The target was a HEPN domain-containing protein from the archaeon Acidianus, and the sequence used may be just one domain of it. Its site was a largely helical surface, with a short loop, where nonpolar and aromatic side chains lay beside acidic ones.

Target sequence: MMLIRTSAEIYLEEADEFLNKGDLVDACEKYYKAARESIILLAYKYNIHGDNIEDIVTKLAEILGDNIISYWAGASLLYTARKELDAELIKMYRQDVVELVNLANEKFNS

The binder was a 113-residue nanobody, numbered here sequentially and not by an antibody scheme.

Starting binder sequence: EVQLVESGGGVVQPGGSLRLSCVASRIIVSDNFMAWYRQTPGNQRDWLATIEPLGRTKYADSVKGRFTVSRDNAKNTVYLQMNSLRPEDTALYYCRDLWRLYWGQGTLVTVSS

This is the structural model for those sequences.
């Protein structure tokens, strides 16, 4: 019997595969997709509406704490700077994406 | 145009300390991911440390425990405090705005007896 995996978890796994292959730009893009999906799942769970994802993140932080703002900023950095980042920096900010994916998975499955 | 100006480089003995500064114009350091890198001749620039908009800091393993990144928002300046310096820390040190991908001009640190 297999647990149903979220799209955020699948994107995180795909991003890790790209990172392990040294495909850094594609890894960053997939890490960003994983983070974005996590925010969407959390917004759905908490019935949060907003004009854009940053607005949604601000509202989610009022419920879940300011760490979510930092996690989203880190994920956004991976996307914005994806052509310029080395693997060490990507691994460092990967952890922000992992925190979002885990948080969304906990809230979605509870 | 964004301008990042590093200063504070110099010659220091092994075990010594140095404080680097990066003064920014046309960006606000507290709204951006500000980072320090270094480069030796013939090599790529290596990431060292980042200070994030909300003040969280991250460090490369090679400098963790010896280097500290900080900022003074009133002066729009980012700092790198370097302690327990070693000859292998000899490099050109750069400040970078990761959000907008700007580089400073660099400041030279030489660690030598």
């Amino acid at each position: 019997m297999m647990l149903i995996r979220t799209s955020a978890e699948i994107y995180l796994e795909e991003a890790d595969e790209f990172l392990n292959k040294g495909d850094l730009v594609d890894a960053c893009e997939k890490y960003y997709k994983a983070a974005r999906e996590s925010i969407i799942l959390l917004a759905y769970k908490y019935n949060i509406h907003g004009d854009n994802i940053e607005d949604i993140v601000t509202k989610l932080a009022e419920i879940l704490g300011d760490n979510i703002i930092s996690y989203w900023a880190g994920a956004s950095l991976l996307y914005t700077a994806r052509k310029e980042l080395d693997a060490e920096l990507i691994k460092m900010y990967r952890q922000d994406v992992v925190e979002l994916v885990n948080l969304a998975n906990e809230k979605f499955n509870s | 145009e964004v301008q990042l100006v590093e200063s504070g480089g110099g010659v220091v003995q092994p075990g010594g300390s140095l404080r680097l500064s990066c003064v920014a114009s046309r960006i606000i350091v507290s709204d951006n991911f500000m980072a320090w890198y270094r480069q030796t001749p013939g090599n790529q620039r290596d990431w060292l440390a980042t200070i994030e908009p909300l003040g969280r800091t991250k460090y490369a393993d090679s400098v963790k425990g010896r280097f500290t990144v900080s900022r003074d928002n009133a002066k729009n300046t980012v700092y790198l405090q370097m302690n327990s310096l070693r000859p292998e820390d000899t490099a050109l040190y750069y400040c970078r705005d990761l959000w907008r991908l700007y580089w400073g001009q660099g400041t030279l640190v030489t660690v030598s007896s």

Every complex described here was a computer model, and every binding outcome a prediction with no measurement behind it.

At the start, binder F33 in CDR1 lay against target A73, L77 and Y93, while framework W47 covered target E88, L89 and M92. In CDR2, E52 hydrogen-bonded to target Y93, L54 touched target I69, R56 formed a salt bridge with target D96, and K58 rested on target M92 and Y93. In CDR3, R96 paired with target E84, and L98, W99 and L101 met the target between S76 and E84. Each design was compared with the template, meaning the best binder up to that point, which was initially this starting sequence.

With F33I/R56Q introduced, the predicted affinity for the target fell sharply. No reliable binding arrangement emerged, so the new contacts were unknown. Isoleucine lacks the flat ring that had met target A73, L77 and Y93, and glutamine lacks the charge that had paired with target D96. Either loss could have been responsible.

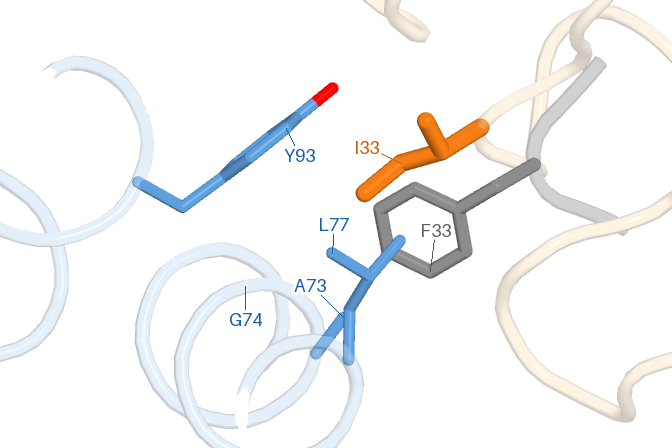
Binder replacement F33I near target A73, G74, L77 and Y93, with the old side chain gray, the new one orange and target residues blue. The close-ups each come from a single predicted structure, whose polar contacts are dashed; some don't hold up in repeat predictions, and the text doesn't count them.

Modelled binding after R56Y/R96I was far worse than that of the template, and the binder could not be placed with confidence. Both arginines had formed salt bridges, R56 with target D96 and R96 with target E84. Neither tyrosine nor isoleucine can balance a carboxylate's charge, which suggested that at least one of these pairings mattered.

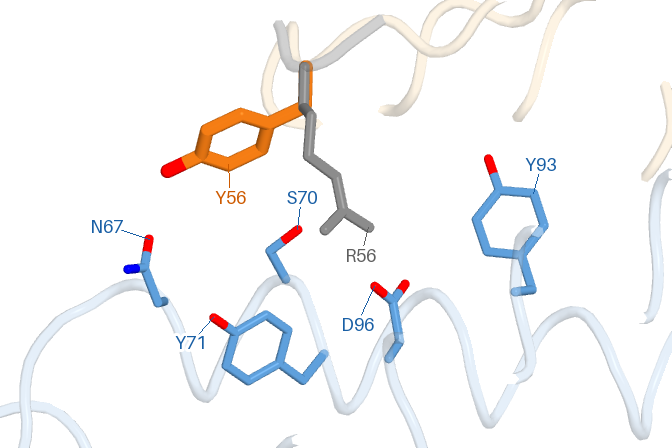
Binder replacement R56Y near target S70, Y71, Y93 and D96.

Introduced into the starting binder, K58R/L101G was a predicted improvement, and this design became the template. R58 kept the lysine's contact with target M92 and Y93, adding a hydrogen bond to the M92 backbone and a salt bridge with target D96. Arginine's broad guanidinium group is well suited to serving several partners at once. G101 gave up the leucine's contact with target A81 and E84, while binder L98 gained target L89 and binder W99 gained target T80. Glycine may have let CDR3 settle differently, so the gain could not be assigned to arginine alone.

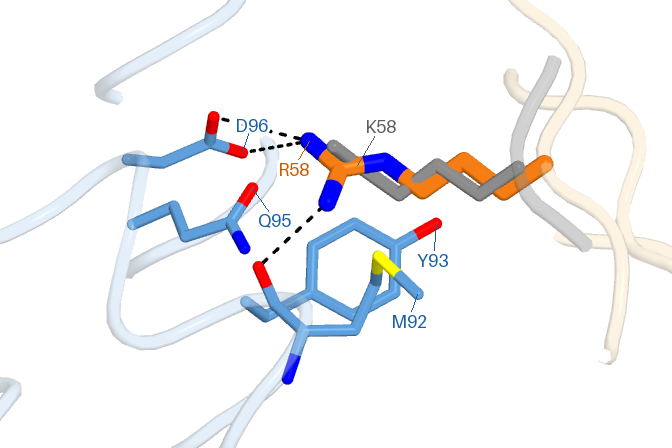
Binder replacement K58R near target M92, Y93, Q95 and D96.

With F33I/L98F in place, computed binding dropped steeply and no dependable complex was found. Binder F33 and L98 had both touched target L77, with L98 also reaching target L89. A ring at 98 evidently did not make up for removing the one at 33, and it may have crowded the patch.

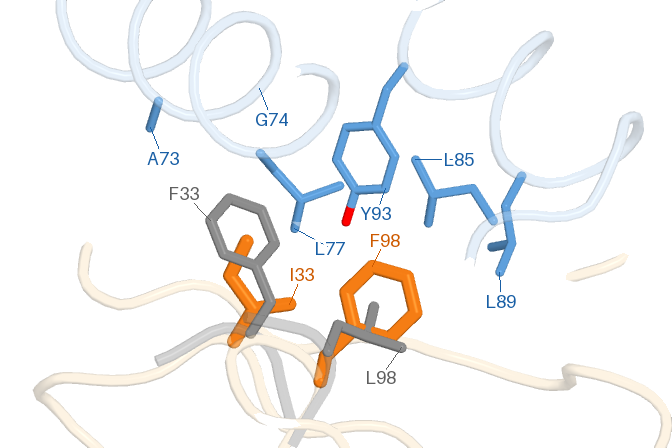
Binder replacements F33I/L98F near target A73, L77, L85, L89 and Y93.

When R58K/W99L was introduced, the predicted affinity held about steady, and the template was retained. K58 still lay on target M92 and Y93 but lost the backbone hydrogen bond and the salt bridge to target D96. L99 kept the tryptophan's contact with target L77 and T80 but missed S76. The contacts did not explain why these losses cost so little.

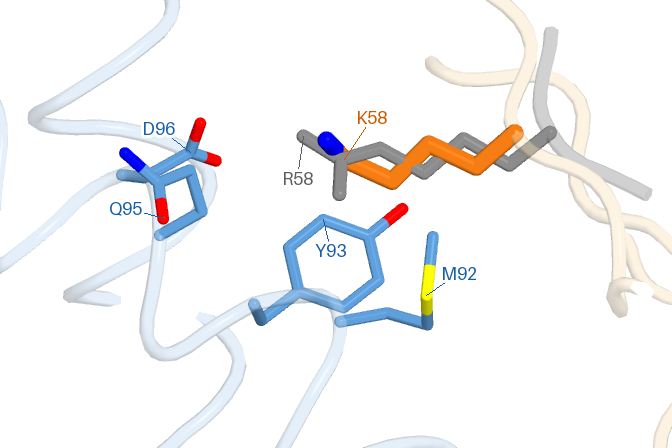
Binder replacement R58K near target M92, Y93, Q95 and D96.

Binding after E52L/R96N was predicted to be much weaker than the template's, with no trustworthy placement of the binder. Leucine could not reproduce the hydrogen bond from binder E52 to target Y93. Asparagine, though polar, is shorter than arginine and uncharged, so it could not form the salt bridge with target E84.

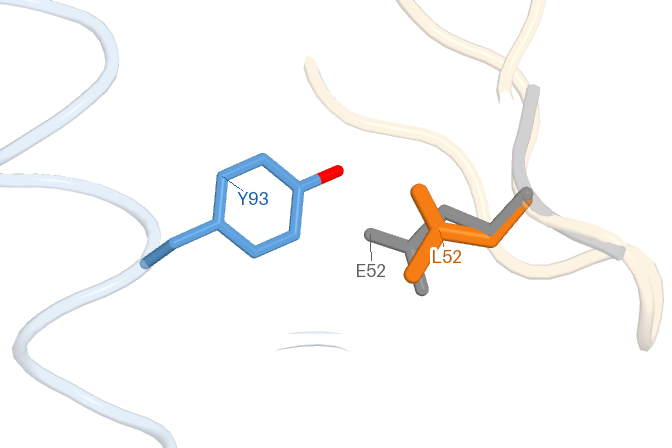
Binder replacement E52L beside target Y93, with the variant laid onto the earlier design's pose.

F33L/L54E was a large setback for modelled binding, and it too left the complex unresolved. Leucine kept position 33 nonpolar but removed the ring that had met target A73, L77 and Y93. Glutamate put a charge where binder L54 had rested on target I69 and S70, plausibly a poor exchange beside an isoleucine.

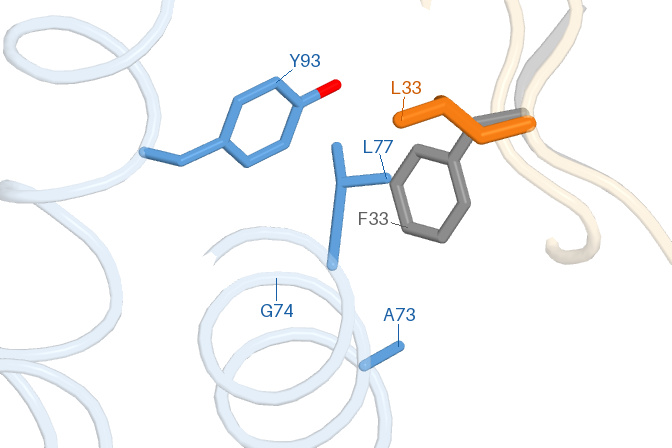
Binder replacement F33L near target A73, G74, L77 and Y93, with the variant laid onto the earlier design's pose.

With R56K/G101R in place, predicted binding fell. K56 only grazed target D96, where arginine had made a salt bridge. R101 reached target E84, which the glycine had not steadily touched, but formed no salt bridge there. Positive charge near an acid was apparently not enough without suitable reach and geometry.

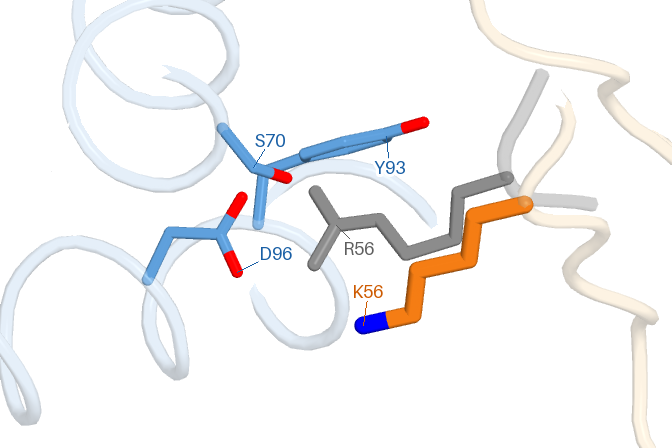
Binder replacement R56K near target S70, Y93 and D96.

With N32T/L98V introduced, the computed affinity rose, and both replacements were carried into the new template. Position 32 in CDR1 made no lasting contact with the target as either asparagine or threonine. The smaller V98 kept target L77 but let go of target L89. The contacts did not account for the gain, although two β-branched residues might have helped shape the binder's loops.

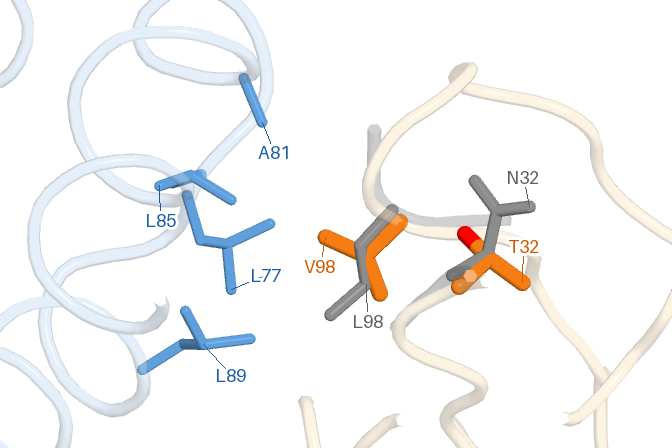
Binder replacements L98V and N32T, shown with target L77, A81, L85 and L89.

Predicted binding after Y59R/W99L was far poorer than that of the new template. Position 59 in CDR2 merely brushed target M92 before and after, and L99 held target L77 and T80 but lost S76. Elsewhere, binder Y37 gained a hydrogen bond to target D86 and V98 reached target L89, while R58 lost its hydrogen bond to the target M92 backbone. Because W99L had appeared in a neutral pair earlier, suspicion fell partly on R59, which may have disturbed its neighbor R58.

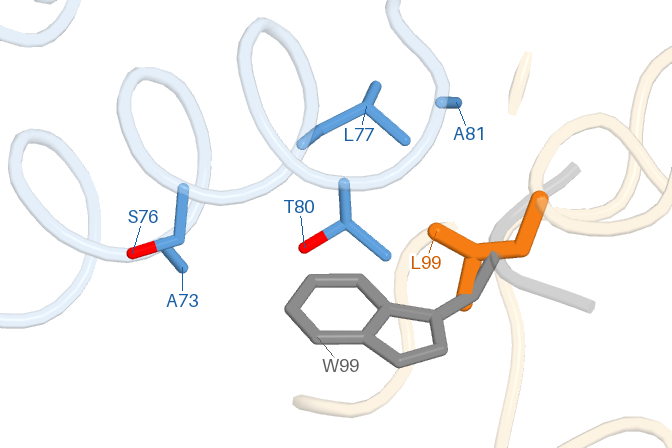
Binder replacement W99L near target S76, L77, T80 and A81.

Introduced into the template, E52D/R58G was a severe setback for predicted binding, and no convincing complex formed. Aspartate kept the charge of binder E52 but may have been too short to reach target Y93. Glycine removed the whole side chain that had engaged target M92, Y93 and D96. Both replacements thus withdrew support from around the same tyrosine.

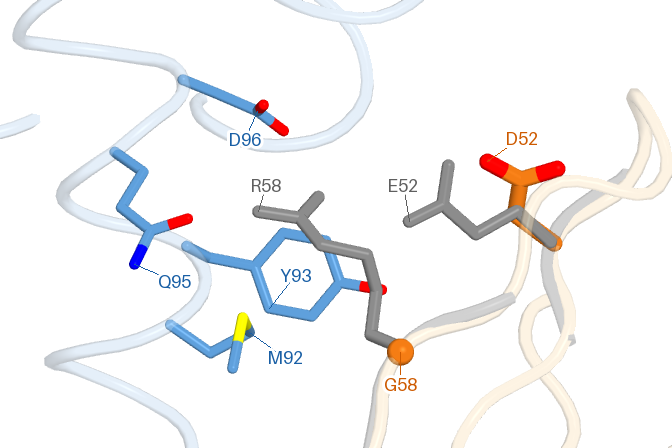
Binder replacements R58G and E52D near target M92, Y93, Q95 and D96, with the variant laid onto the earlier design's pose.

With Y59D/G101M in place, modelled binding declined. D59, like the tyrosine, only skimmed target M92. M101 lay against target A81 and E84, where glycine had only just reached E84, so added contact did not guarantee a better design. The cost may have come from filling position 101 or from bringing another acid toward an acidic surface.

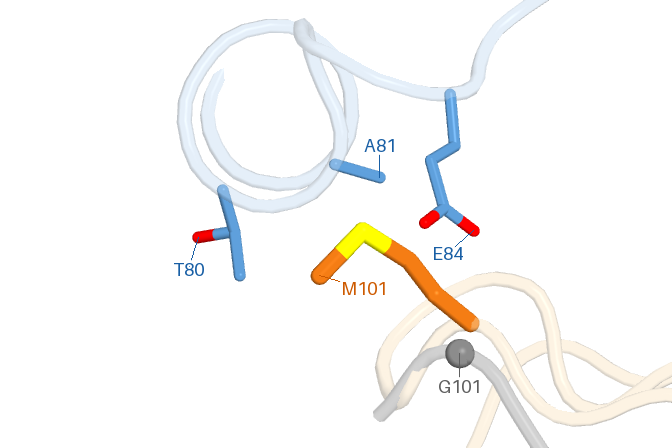
Binder replacement G101M near target T80, A81 and E84.

When R58K/W99L was introduced again, now alongside T32 and V98, the predicted affinity fell. K58 retained target M92 and Y93 and this time the salt bridge with D96, but not the backbone hydrogen bond. L99 again missed target S76. Binder Y37 gained a hydrogen bond to target D86, while V98 lost target L77. Shrinking position 99 may have cost more once position 98 was also smaller, a reminder that the same replacements can behave differently in different templates.

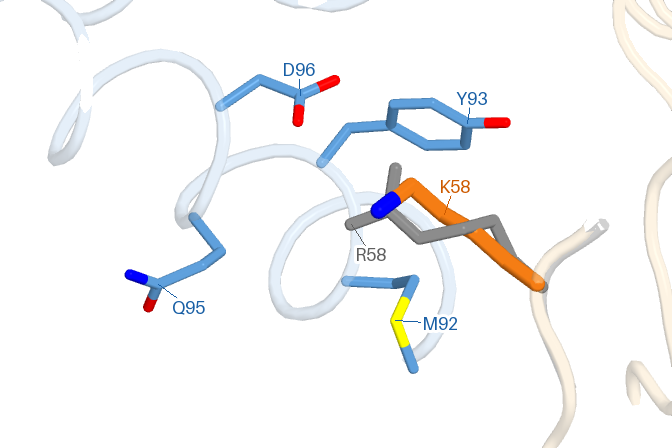
Binder replacement R58K beside target M92, Y93, Q95 and D96.

Computed binding after F33I/T50P was far below the template's. Here the complex could be inspected: I33 kept target L77 but lost A73 and Y93, and binder V98 also came away from L77. P50 in CDR2 pressed against target L89 and M92, whereas threonine had only lightly touched L89 and Y93. That contact did not rescue the design, and proline, lacking a backbone NH, may have distorted its strand.

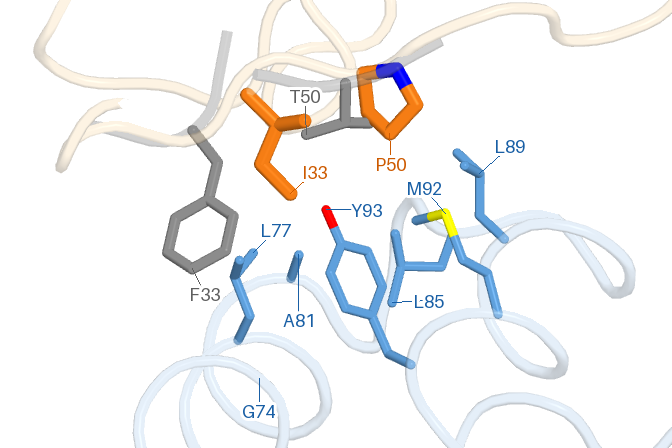
Binder replacements F33I/T50P near target L77, L85, L89, M92 and Y93.

F33R/R96Y was a major setback for expected binding, leaving the binder without a credible position. Arginine put a charge where F33 had met the largely nonpolar target A73, L77 and Y93. Tyrosine displaced R96, which in this template had both a salt bridge with target E84 and a hydrogen bond to its backbone. Each side chain seemed to belong in the other's place.

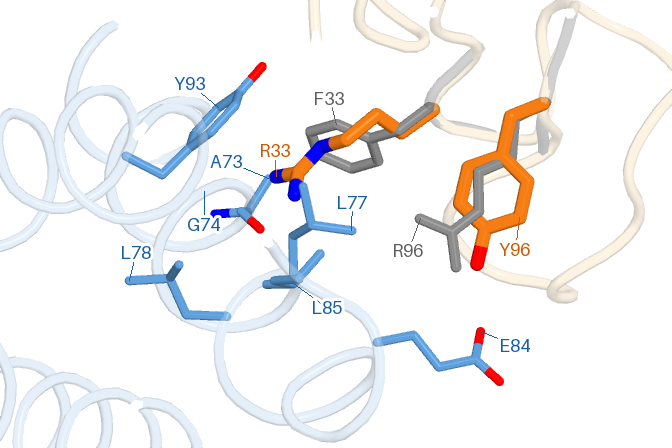
Binder replacements F33R/R96Y near target A73, L77, E84, L85 and Y93, with the variant laid onto the earlier design's pose.

With F33M/R58A in place, predicted binding weakened, and the binder adopted a different pose. M33 touched target A73, S76 and L77 but no longer Y93. A58 had only faint contact with target L77 and Y93, and none of the arginine's polar links to M92 and D96. Flexible methionine could still lie on the nonpolar surface, but the loosened hold around Y93 may have let the binder shift.

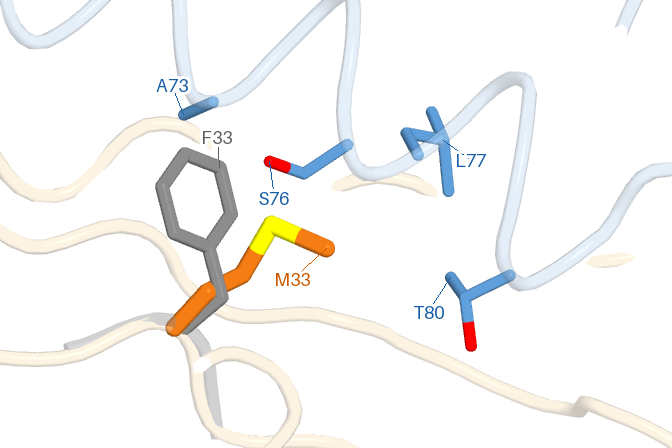
Binder replacement F33M near target A73, S76, L77 and T80, with the old binder laid onto the new pose.

With T50S/L54N introduced, the predicted affinity dropped sharply and no reliable complex remained. Binder T50 had been only marginally in touch with target L89 and Y93, and L54 with target I69 and S70. Such light contacts did not explain so large a loss. Both replacements removed nonpolar bulk, which might have supported CDR2 itself.

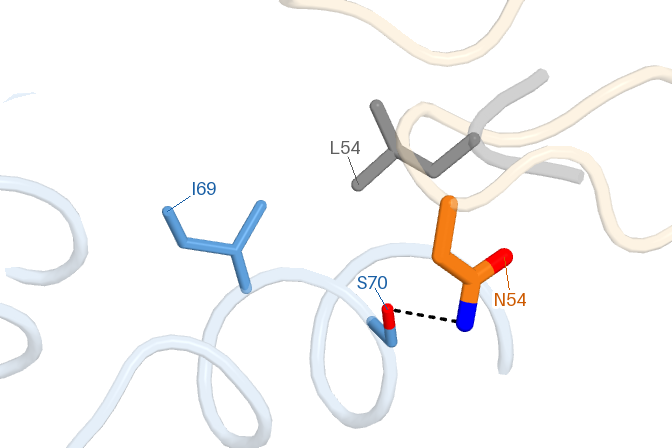
Binder replacement L54N near target I69 and S70.

The best design overall carried N32T/K58R/L98V/L101G. It was predicted to bind far better than the starting nanobody, with moderate confidence in the modelled interface.

Final binder sequence: EVQLVESGGGVVQPGGSLRLSCVASRIIVSDTFMAWYRQTPGNQRDWLATIEPLGRTRYADSVKGRFTVSRDNAKNTVYLQMNSLRPEDTALYYCRDVWRGYWGQGTLVTVSS

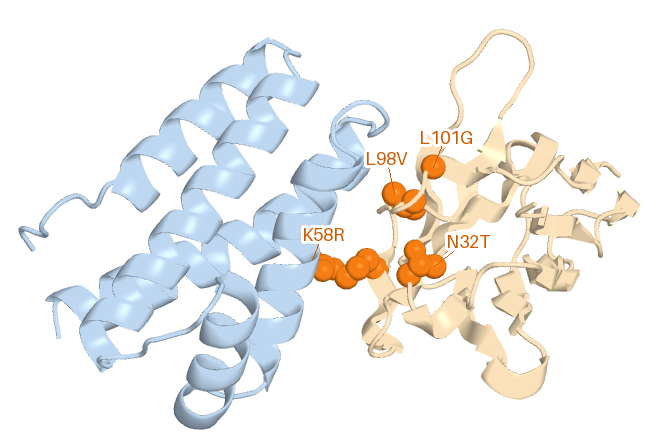
The whole final complex, with the target pale blue, the binder pale orange and side chains that differ from the start as orange spheres.

Because replacements always came in pairs, the preferences at single positions remained inferences. The predictions favored a nonpolar center with phenylalanine at binder position 33 spanning target A73, L77 and Y93, flanked by compact V98 on target L77 and broad W99 on target S76, L77 and T80. Binder W47 covered target E88, L89 and M92, though it was never varied. Around this center they favored arginines at 56 and 58 for target D96, the latter also reaching the M92 backbone, and arginine at 96 for target E84. Glutamate at 52 supplied a hydrogen bond to target Y93, despite lying near the like charge of target D96.

The favored designs also had threonine at binder position 32 and glycine at 101, and kept T50, L54 and Y59 although these hardly touched the target. The predictions argued against removing the ring at 33, neutralizing the arginines, placing a charge at 59, or enlarging position 101 simply to add contact.